# A nanobody against an AraC/XylS-type helix-turn-helix protein

The starting design was a 112-residue nanobody set against a largely helical surface of an HTH araC/xylS-type domain-containing protein from Oxalobacteraceae. All structures and outcomes described here were computed, and none was measured.

Target sequence: MYHQRQGGQRQFSSQLLAVSGEGDLVARLVQWLRPRVHEVIDVDRMADAVAVSSRSLDRRLRLDVGLSLAQLLVRLRMETACSLLETGSHSIKQVACNAGFGTKYNLRRSFAKHMGVLPTEYRERFD

Starting nanobody: EVQLVESGGGLVQAGGSLRLSCVASGITGPLYTMAWYRQPPGNERDWVATIIGFFTKYADSVKGRFTVSRDNAKNTLYLQMNSLEPEDTATYYCWDLYRGIWGQGTLVTVSS

Computed backbone of the complex, before any changes:
Amino acid sequence: MYHQRQGGQRQFSSQLLAVSGEGDLVARLVQWLRPRVHEVIDVDRMADAVAVSSRSLDRRLRLDVGLSLAQLLVRLRMETACSLLETGSHSIKQVACNAGFGTKYNLRRSFAKHMGVLPTEYRERFD
Amino acid sequence: EVQLVESGGGLVQAGGSLRLSCVASGITGPLYTMAWYRQPPGNERDWVATIIGFFTKYADSVKGRFTVSRDNAKNTLYLQMNSLEPEDTATYYCWDLYRGIWGQGTLVTVSS
Repeated sequence: MYHQRQGGQRQFSSQLLAVSGEGDLVARLVQWLRPRVHEVIDVDRMADAVAVSSRSLDRRLRLDVGLSLAQLLVRLRMETACSLLETGSHSIKQVACNAGFGTKYNLRRSFAKHMGVLPTEYRERFD
Repeated sequence: EVQLVESGGGLVQAGGSLRLSCVASGITGPLYTMAWYRQPPGNERDWVATIIGFFTKYADSVKGRFTVSRDNAKNTLYLQMNSLEPEDTATYYCWDLYRGIWGQGTLVTVSS
């Protein structure tokens, strides 16, 4: 039920590739988002990036990965923040800016909400 | 080149447990943005779980029974499946959301 590699050596389920020769819609969205988490991004901008309607994208994301578009963005931002904290060289202010939270306050609030700890406490686990 | 290989599938009795592994090769760095899917025989695929960094989310049908985890040192994603039921019978796939790649799948059969 699969065949053909496109620029790679893996095989895919035909259900994942039946829609387009450009690859998975969700993968294209994540690839577009990850280097841009520091930017101001709304739903319309995400939908434009992958050339579908906002409603269609949100529905596809919920079906395929169980998240809304807003939830995806916040979680990618949190992942980026965690990665920066783990590598140890960025100030908390730089982490907040580079991960798209803007301020230390927003970063701390998001960490408290989603992780139950402060960013500094998280970093200490990897020193 | 990047490949995902699932393993750990097999035949298990209802109520039993099984741990699936998804090992990435050809990747530098951790498996941060991943999902598990399953395709029951003759049916459409179902989303099972998503992990982004440390955040996880589960389909309602598996919540409380299945757990996703990651071992960064081994570049391996796990799906711990407990309290298995015949309805869990499916081929299970891991999926790298960022790279858009899938593994070949591993068959889980739950007998009553």

Residues are numbered sequentially along each chain, not by an antibody scheme. In CDR2, I52, F54 and F55 lay along the target's R75–C82 stretch and reached its H114, M115 and Y122, while T50 and K57 hydrogen-bonded to the target backbone at V65 and G66. CDR3 residues W95, L97 and Y98 covered the target's V26–R34 helix. CDR1 met target R34 and E79, and framework residues Y37 and W47 rested around target D64. Each design was compared with its parent sequence, the best found up to that point.

## 1. L97F

L97F in CDR3 ranked far worse than the starting design. Leucine had rested against the target's V26 and V65, whereas the phenylalanine variant could not be placed reliably. A rigid ring may fit poorly between these valines.

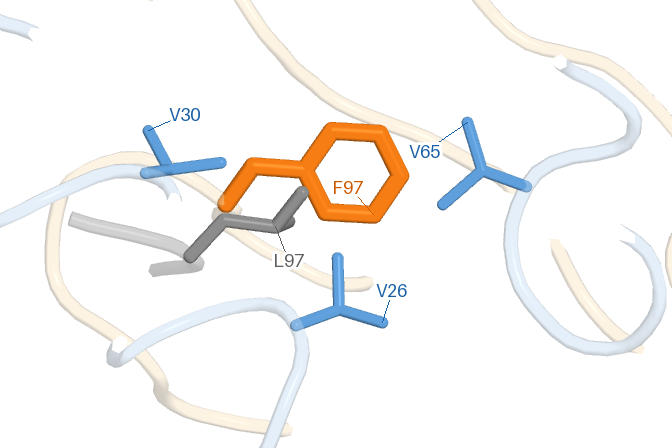
L97F beside target V26, V30 and V65, with the old side chain gray, the new one orange and target residues blue. Dashes in these pictures mark polar contacts in a single prediction; the text goes by what most predictions agree on, which may be fewer bonds.

## 2. F54P

F54P in CDR2 was predicted to be beneficial and became the parent sequence. Proline kept the phenylalanine's contacts with target C82 and M115 but gave up Y122. The pose shifted, and framework R45 no longer lay near the like-charged target R60. A stiffer loop or relief of that repulsion could account for the gain.

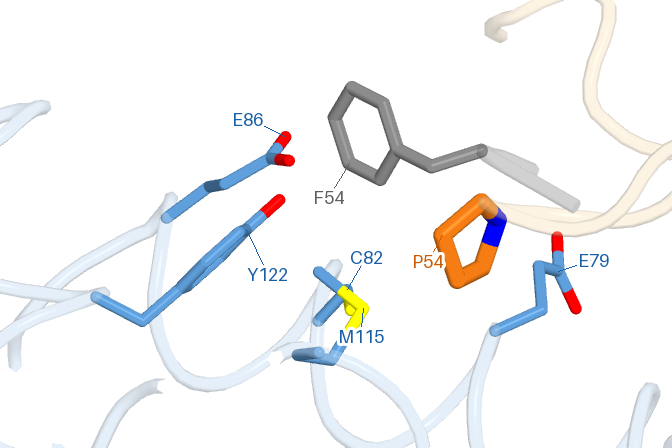
F54P with target E79, C82, E86, M115 and Y122.

## 3. Y98L

With Y98L in CDR3, the design ranked worse. Leucine, like tyrosine, touched the target's V30, Q31 and R34 and kept a backbone hydrogen bond to Q31, so the contacts did not explain the loss. A flat ring may lie better along the glutamine and arginine side chains.

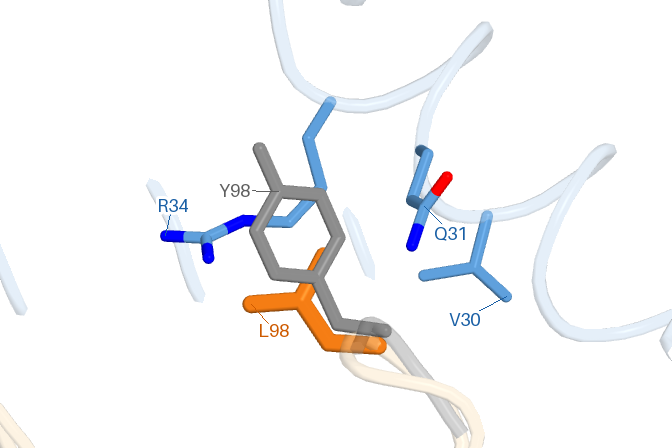
Y98L with target V30, Q31 and R34.

## 4. I52F

The CDR2 substitution I52F was strongly deleterious in the prediction. Isoleucine had nestled against target R75 and L76, and with phenylalanine no dependable binding mode emerged. The ring was perhaps the wrong shape for a site so close to the helix.

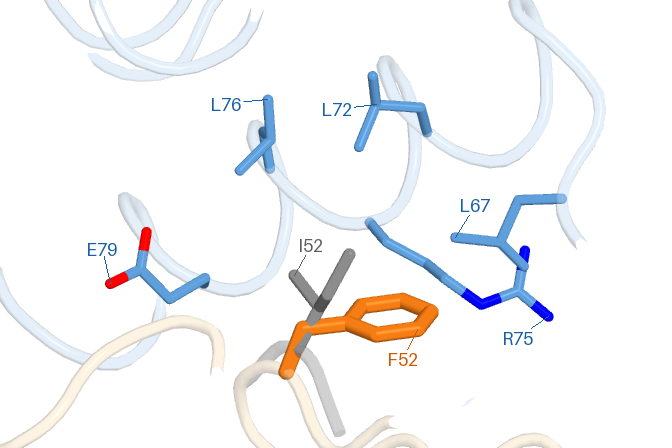
I52F, overlaid on the parent's pose, with target L67, L72, R75, L76 and E79.

## 5. I52L

I52L was far inferior by the score. In place of isoleucine's contacts with target R75 and L76, the prediction gave only an uncertain arrangement. Since leucine has the same size and similar hydrophobicity, the position of the branch probably mattered.

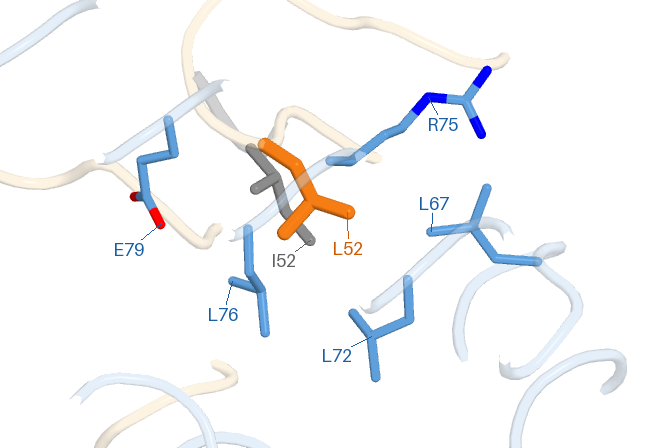
I52L with target L67, L72, R75, L76 and E79.

## 6. G53Y

G53Y in CDR2 ranked worse than its parent. Glycine had only grazed target E79, while tyrosine leaned on target C82 and hydrogen-bonded to Y122. The pose moved, bringing the nanobody's P54 against target M78. The added contacts evidently did not pay for the change, which may have strained the loop.

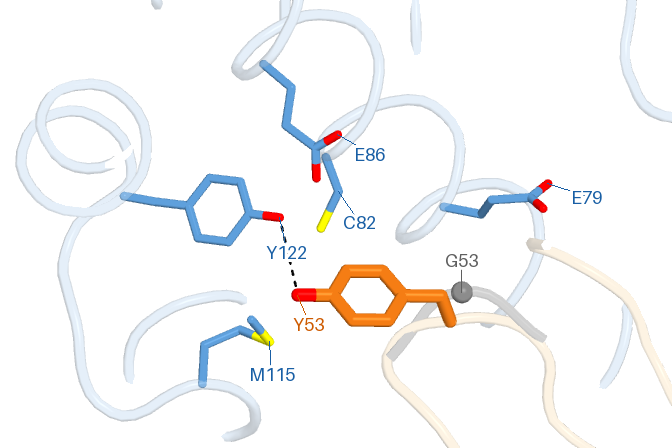
G53Y with target E79, C82, E86, M115 and Y122.

## 7. K57N

K57N in CDR2 was superior by the score and was carried forward alongside F54P. Lysine had hydrogen-bonded to the target's G66 backbone and touched L67. Asparagine retained both and added hydrogen bonds to the target's V65 backbone and R75, while the nanobody's T33 switched its hydrogen bond from target R34 to E79. A short amide that both donates and accepts plausibly suited this spot better than a positive charge near an arginine.

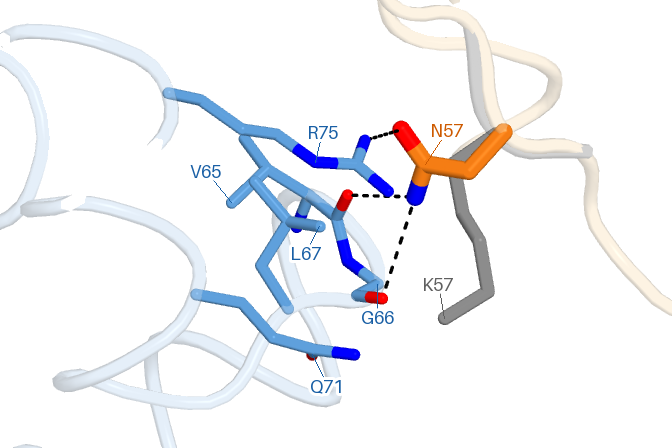
K57N with target V65, G66, L67, Q71 and R75.

## 8. P54D

P54D ranked far worse. Proline had sat against the target's C82 and M115, but the aspartate variant found no convincing placement. Burying a carboxylate against these sulfur-containing, largely nonpolar residues would be expected to be costly.

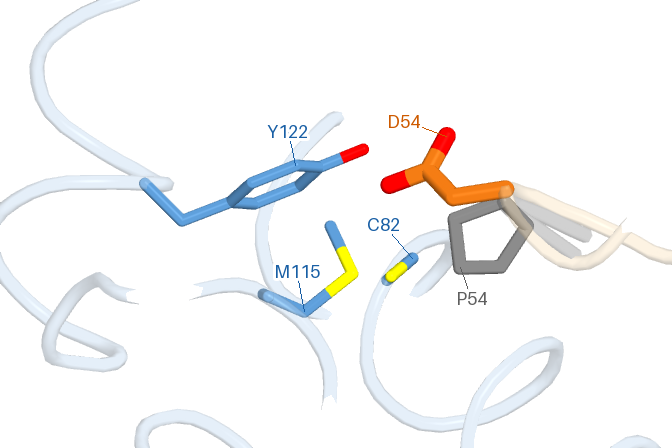
P54D, overlaid on the parent's pose, with target C82, M115 and Y122.

## 9. P54A

P54A was predicted to be highly deleterious. Alanine still reached target M115 but lost C82. In CDR1, Y32 left target S83, and T33 returned from target E79 to R34. A methyl group apparently supplied neither the surface nor the loop constraint of proline.

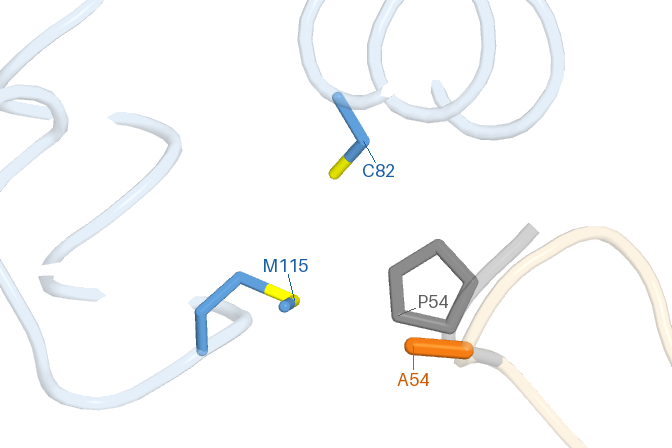
P54A with target C82 and M115.

## 10. I52L

Tested on the parent sequence that now included N57, I52L again ranked far worse. Isoleucine had touched target R75, L76 and E79, of which leucine kept only R75, and the nanobody's T33 regained its hydrogen bond to target R34. The loss of L76 supported the inference that isoleucine's shape fitted this helix face.

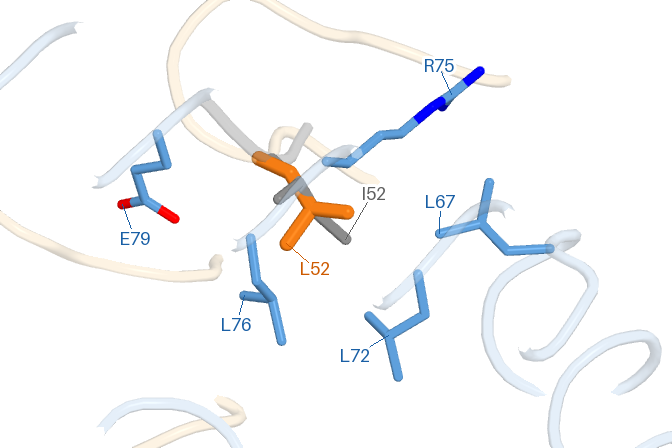
I52L in the N57 background, with target L67, L72, R75, L76 and E79.

## 11. T50D

T50D in CDR2 proved far inferior by the score. Threonine had rested on target V65 and hydrogen-bonded to its backbone, and aspartate traded this for a salt bridge with target R75. The nanobody's P54 gained target M78, but N57 lost target L67 and R75. The ion pair seemingly could not compensate for the weakened hold on the target loop.

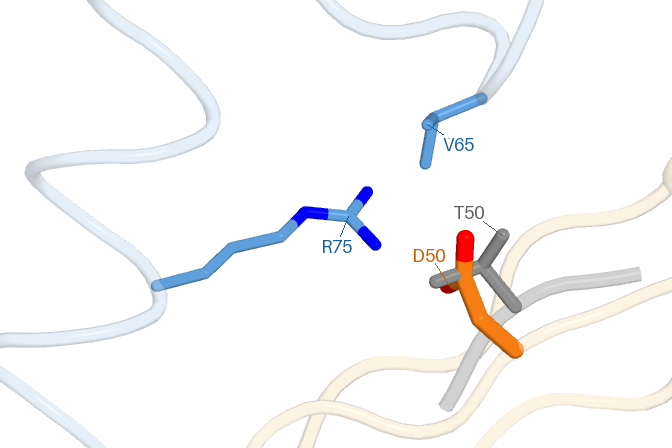
T50D with target V65 and R75.

## 12. L97W

The design carrying L97W ranked worse. Leucine had contacted target V30 and V65, and tryptophan added V26, A27 and a backbone hydrogen bond to Q31. The pose shifted and new contacts formed, including a salt bridge from the nanobody's R70 to target E79. However, the hydrogen bonds from T50 to the target's V65 backbone and from N57 to target R75 disappeared. Accommodating the large ring appeared to disturb CDR2.

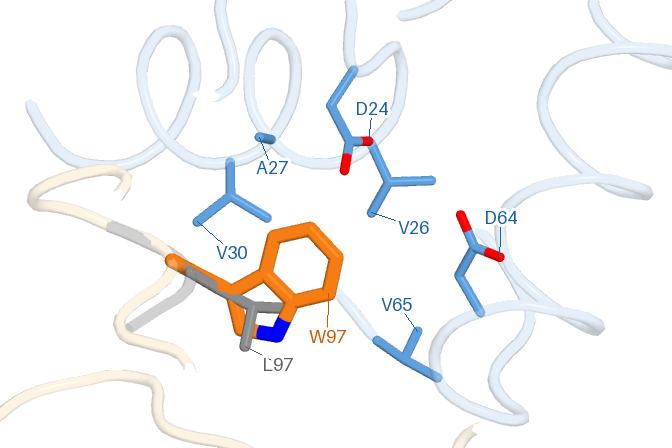
L97W with target D24, V26, A27, V30, D64 and V65.

## 13. I52V/Y98F

Together, I52V and Y98F were predicted to be strongly deleterious. Valine kept target R75 and L76 but fell short of E79, while phenylalanine reproduced the tyrosine's contacts with target V30, Q31 and R34. The lost contact and the earlier sensitivity of position 52 pointed toward valine, although neither substitution was tested alone.

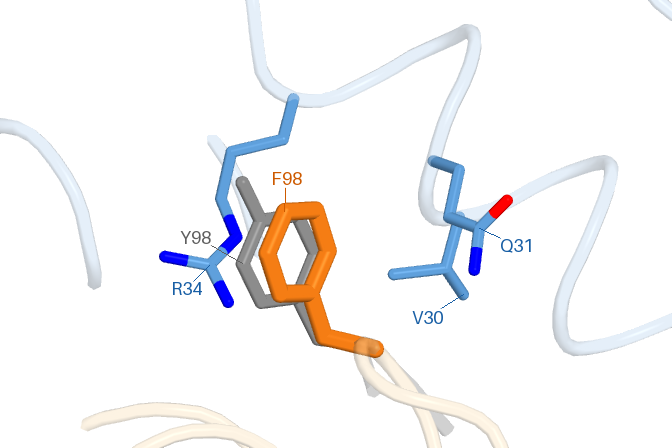
Y98F with target V30, Q31 and R34.

## 14. I52D

I52D ranked far below the parent sequence. Isoleucine's contacts with target R75, L76 and E79 gave way to a complex that could not be modelled with confidence. Although R75 offered a countercharge, aspartate would presumably have faced nonpolar L76 and like-charged E79 as well.

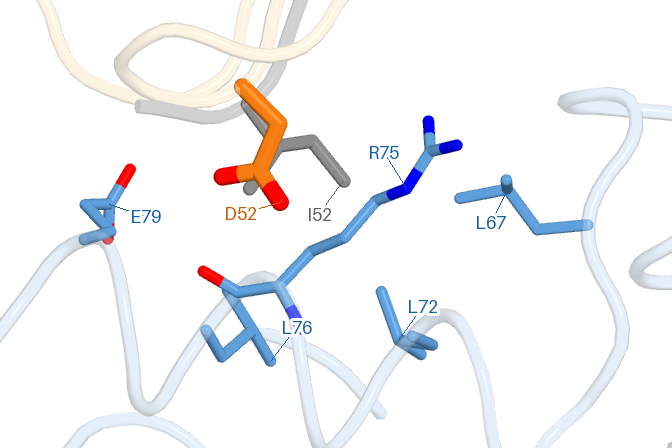
I52D, overlaid on the parent's pose, with target L67, L72, R75, L76 and E79.

## 15. F55L/L97I

F55L/L97I ranked better, and both substitutions entered the parent sequence. In CDR2, leucine preserved the phenylalanine's contacts with target R75, M78 and H114. In CDR3, isoleucine kept target V30 but released V65. Target R75 exchanged its hydrogen bond with the nanobody's N57 for one with the T56 backbone. Compact aliphatic side chains may have let the loops settle better, but the credit could not be assigned to either substitution.

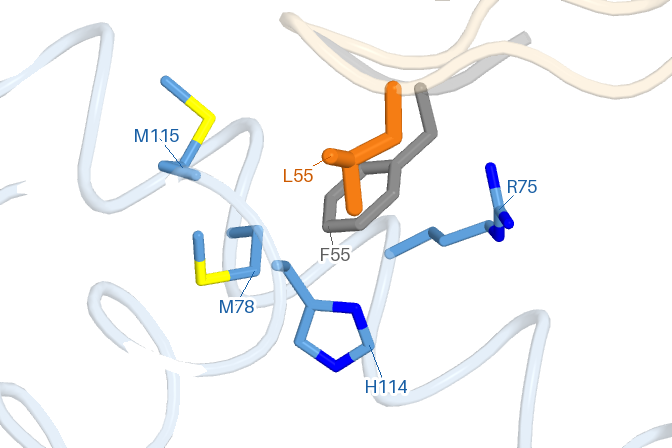
F55L with target R75, M78, H114 and M115.

## 16. G53Y

On this parent, G53Y was predicted to be neutral and was not retained. Glycine had skimmed target E79, and tyrosine only brushed target E79, E86 and Y122. As the pose shifted, N57 recovered its hydrogen bond to target R75, but Y32 lost one to target E86 and the T33 backbone lost one to target E79. These changes may have roughly cancelled.

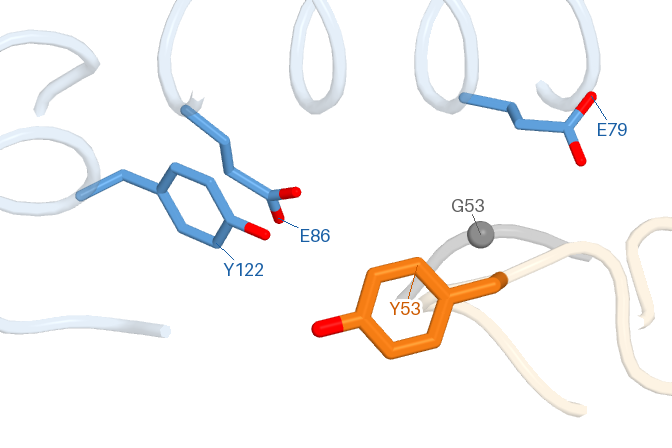
G53Y in the L55/I97 background, with target E79, E86 and Y122.

## 17. Y98H

Y98H ranked about the same as the parent sequence, which therefore stood. Histidine lost the tyrosine's contact with target V30, kept Q31 and R34, and added a hydrogen bond to R34. The nanobody's Y32 and T33 gained contacts with target R34 at the expense of some with E79, S83 and E86, and I97 reached target V65. The result was consistent with a flat ring being useful here.

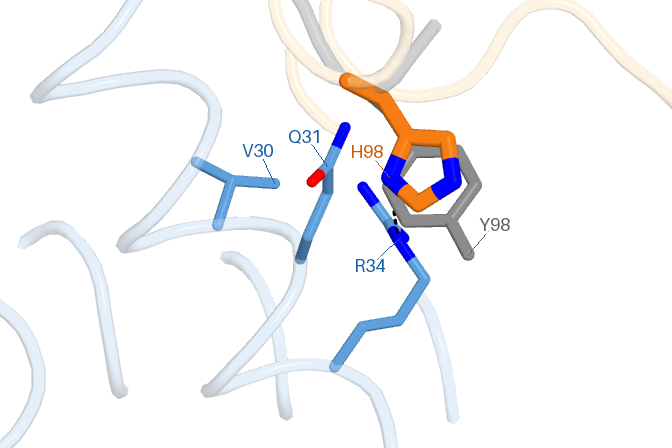
Y98H with target V30, Q31 and R34.

## The resulting design

The best design was F54P/F55L/K57N/L97I. It ranked far better than the start, and its interface was predicted with confidence.

Final nanobody: EVQLVESGGGLVQAGGSLRLSCVASGITGPLYTMAWYRQPPGNERDWVATIIGPLTNYADSVKGRFTVSRDNAKNTLYLQMNSLEPEDTATYYCWDIYRGIWGQGTLVTVSS

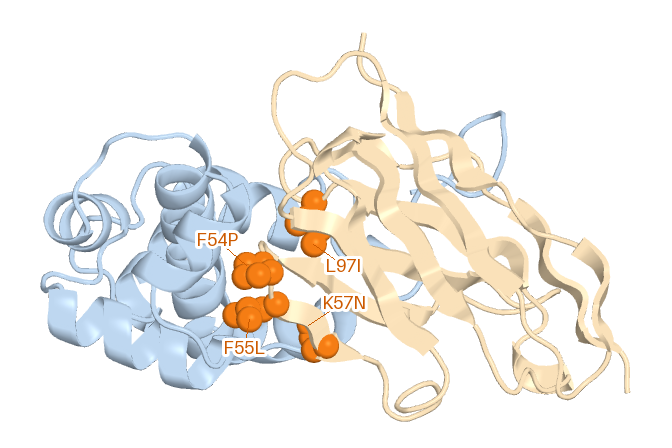
The final complex, with the target pale blue, the nanobody pale orange and the side chains that differ from the start shown as orange spheres.

## What the predictions favor against this target

The predictions favored an interface centered on CDR2. Position 52 called for isoleucine against target R75, L76 and E79, and every design that replaced it ranked far worse. Position 54 did best with proline against target C82 and M115, and poorly with alanine or aspartate. Leucine at 55 served against target M78 and H114, while tyrosine offered no advantage over glycine at 53. The target's V65–L67 segment favored short, neutral hydrogen-bonding side chains, threonine at 50 and asparagine at 57.

In CDR3, position 97 suited leucine or isoleucine near the target's valines, and position 98 suited tyrosine or histidine along target Q31 and R34. Y32, T33, Y37, W47 and W95 completed the nanobody's interface but were never varied.

The predictions argued against aspartate at 50, 52 or 54 and against aromatic rings at 52 or 97. Additional contacts, even salt bridges, were not favored when they came at the cost of CDR2's hold on the target.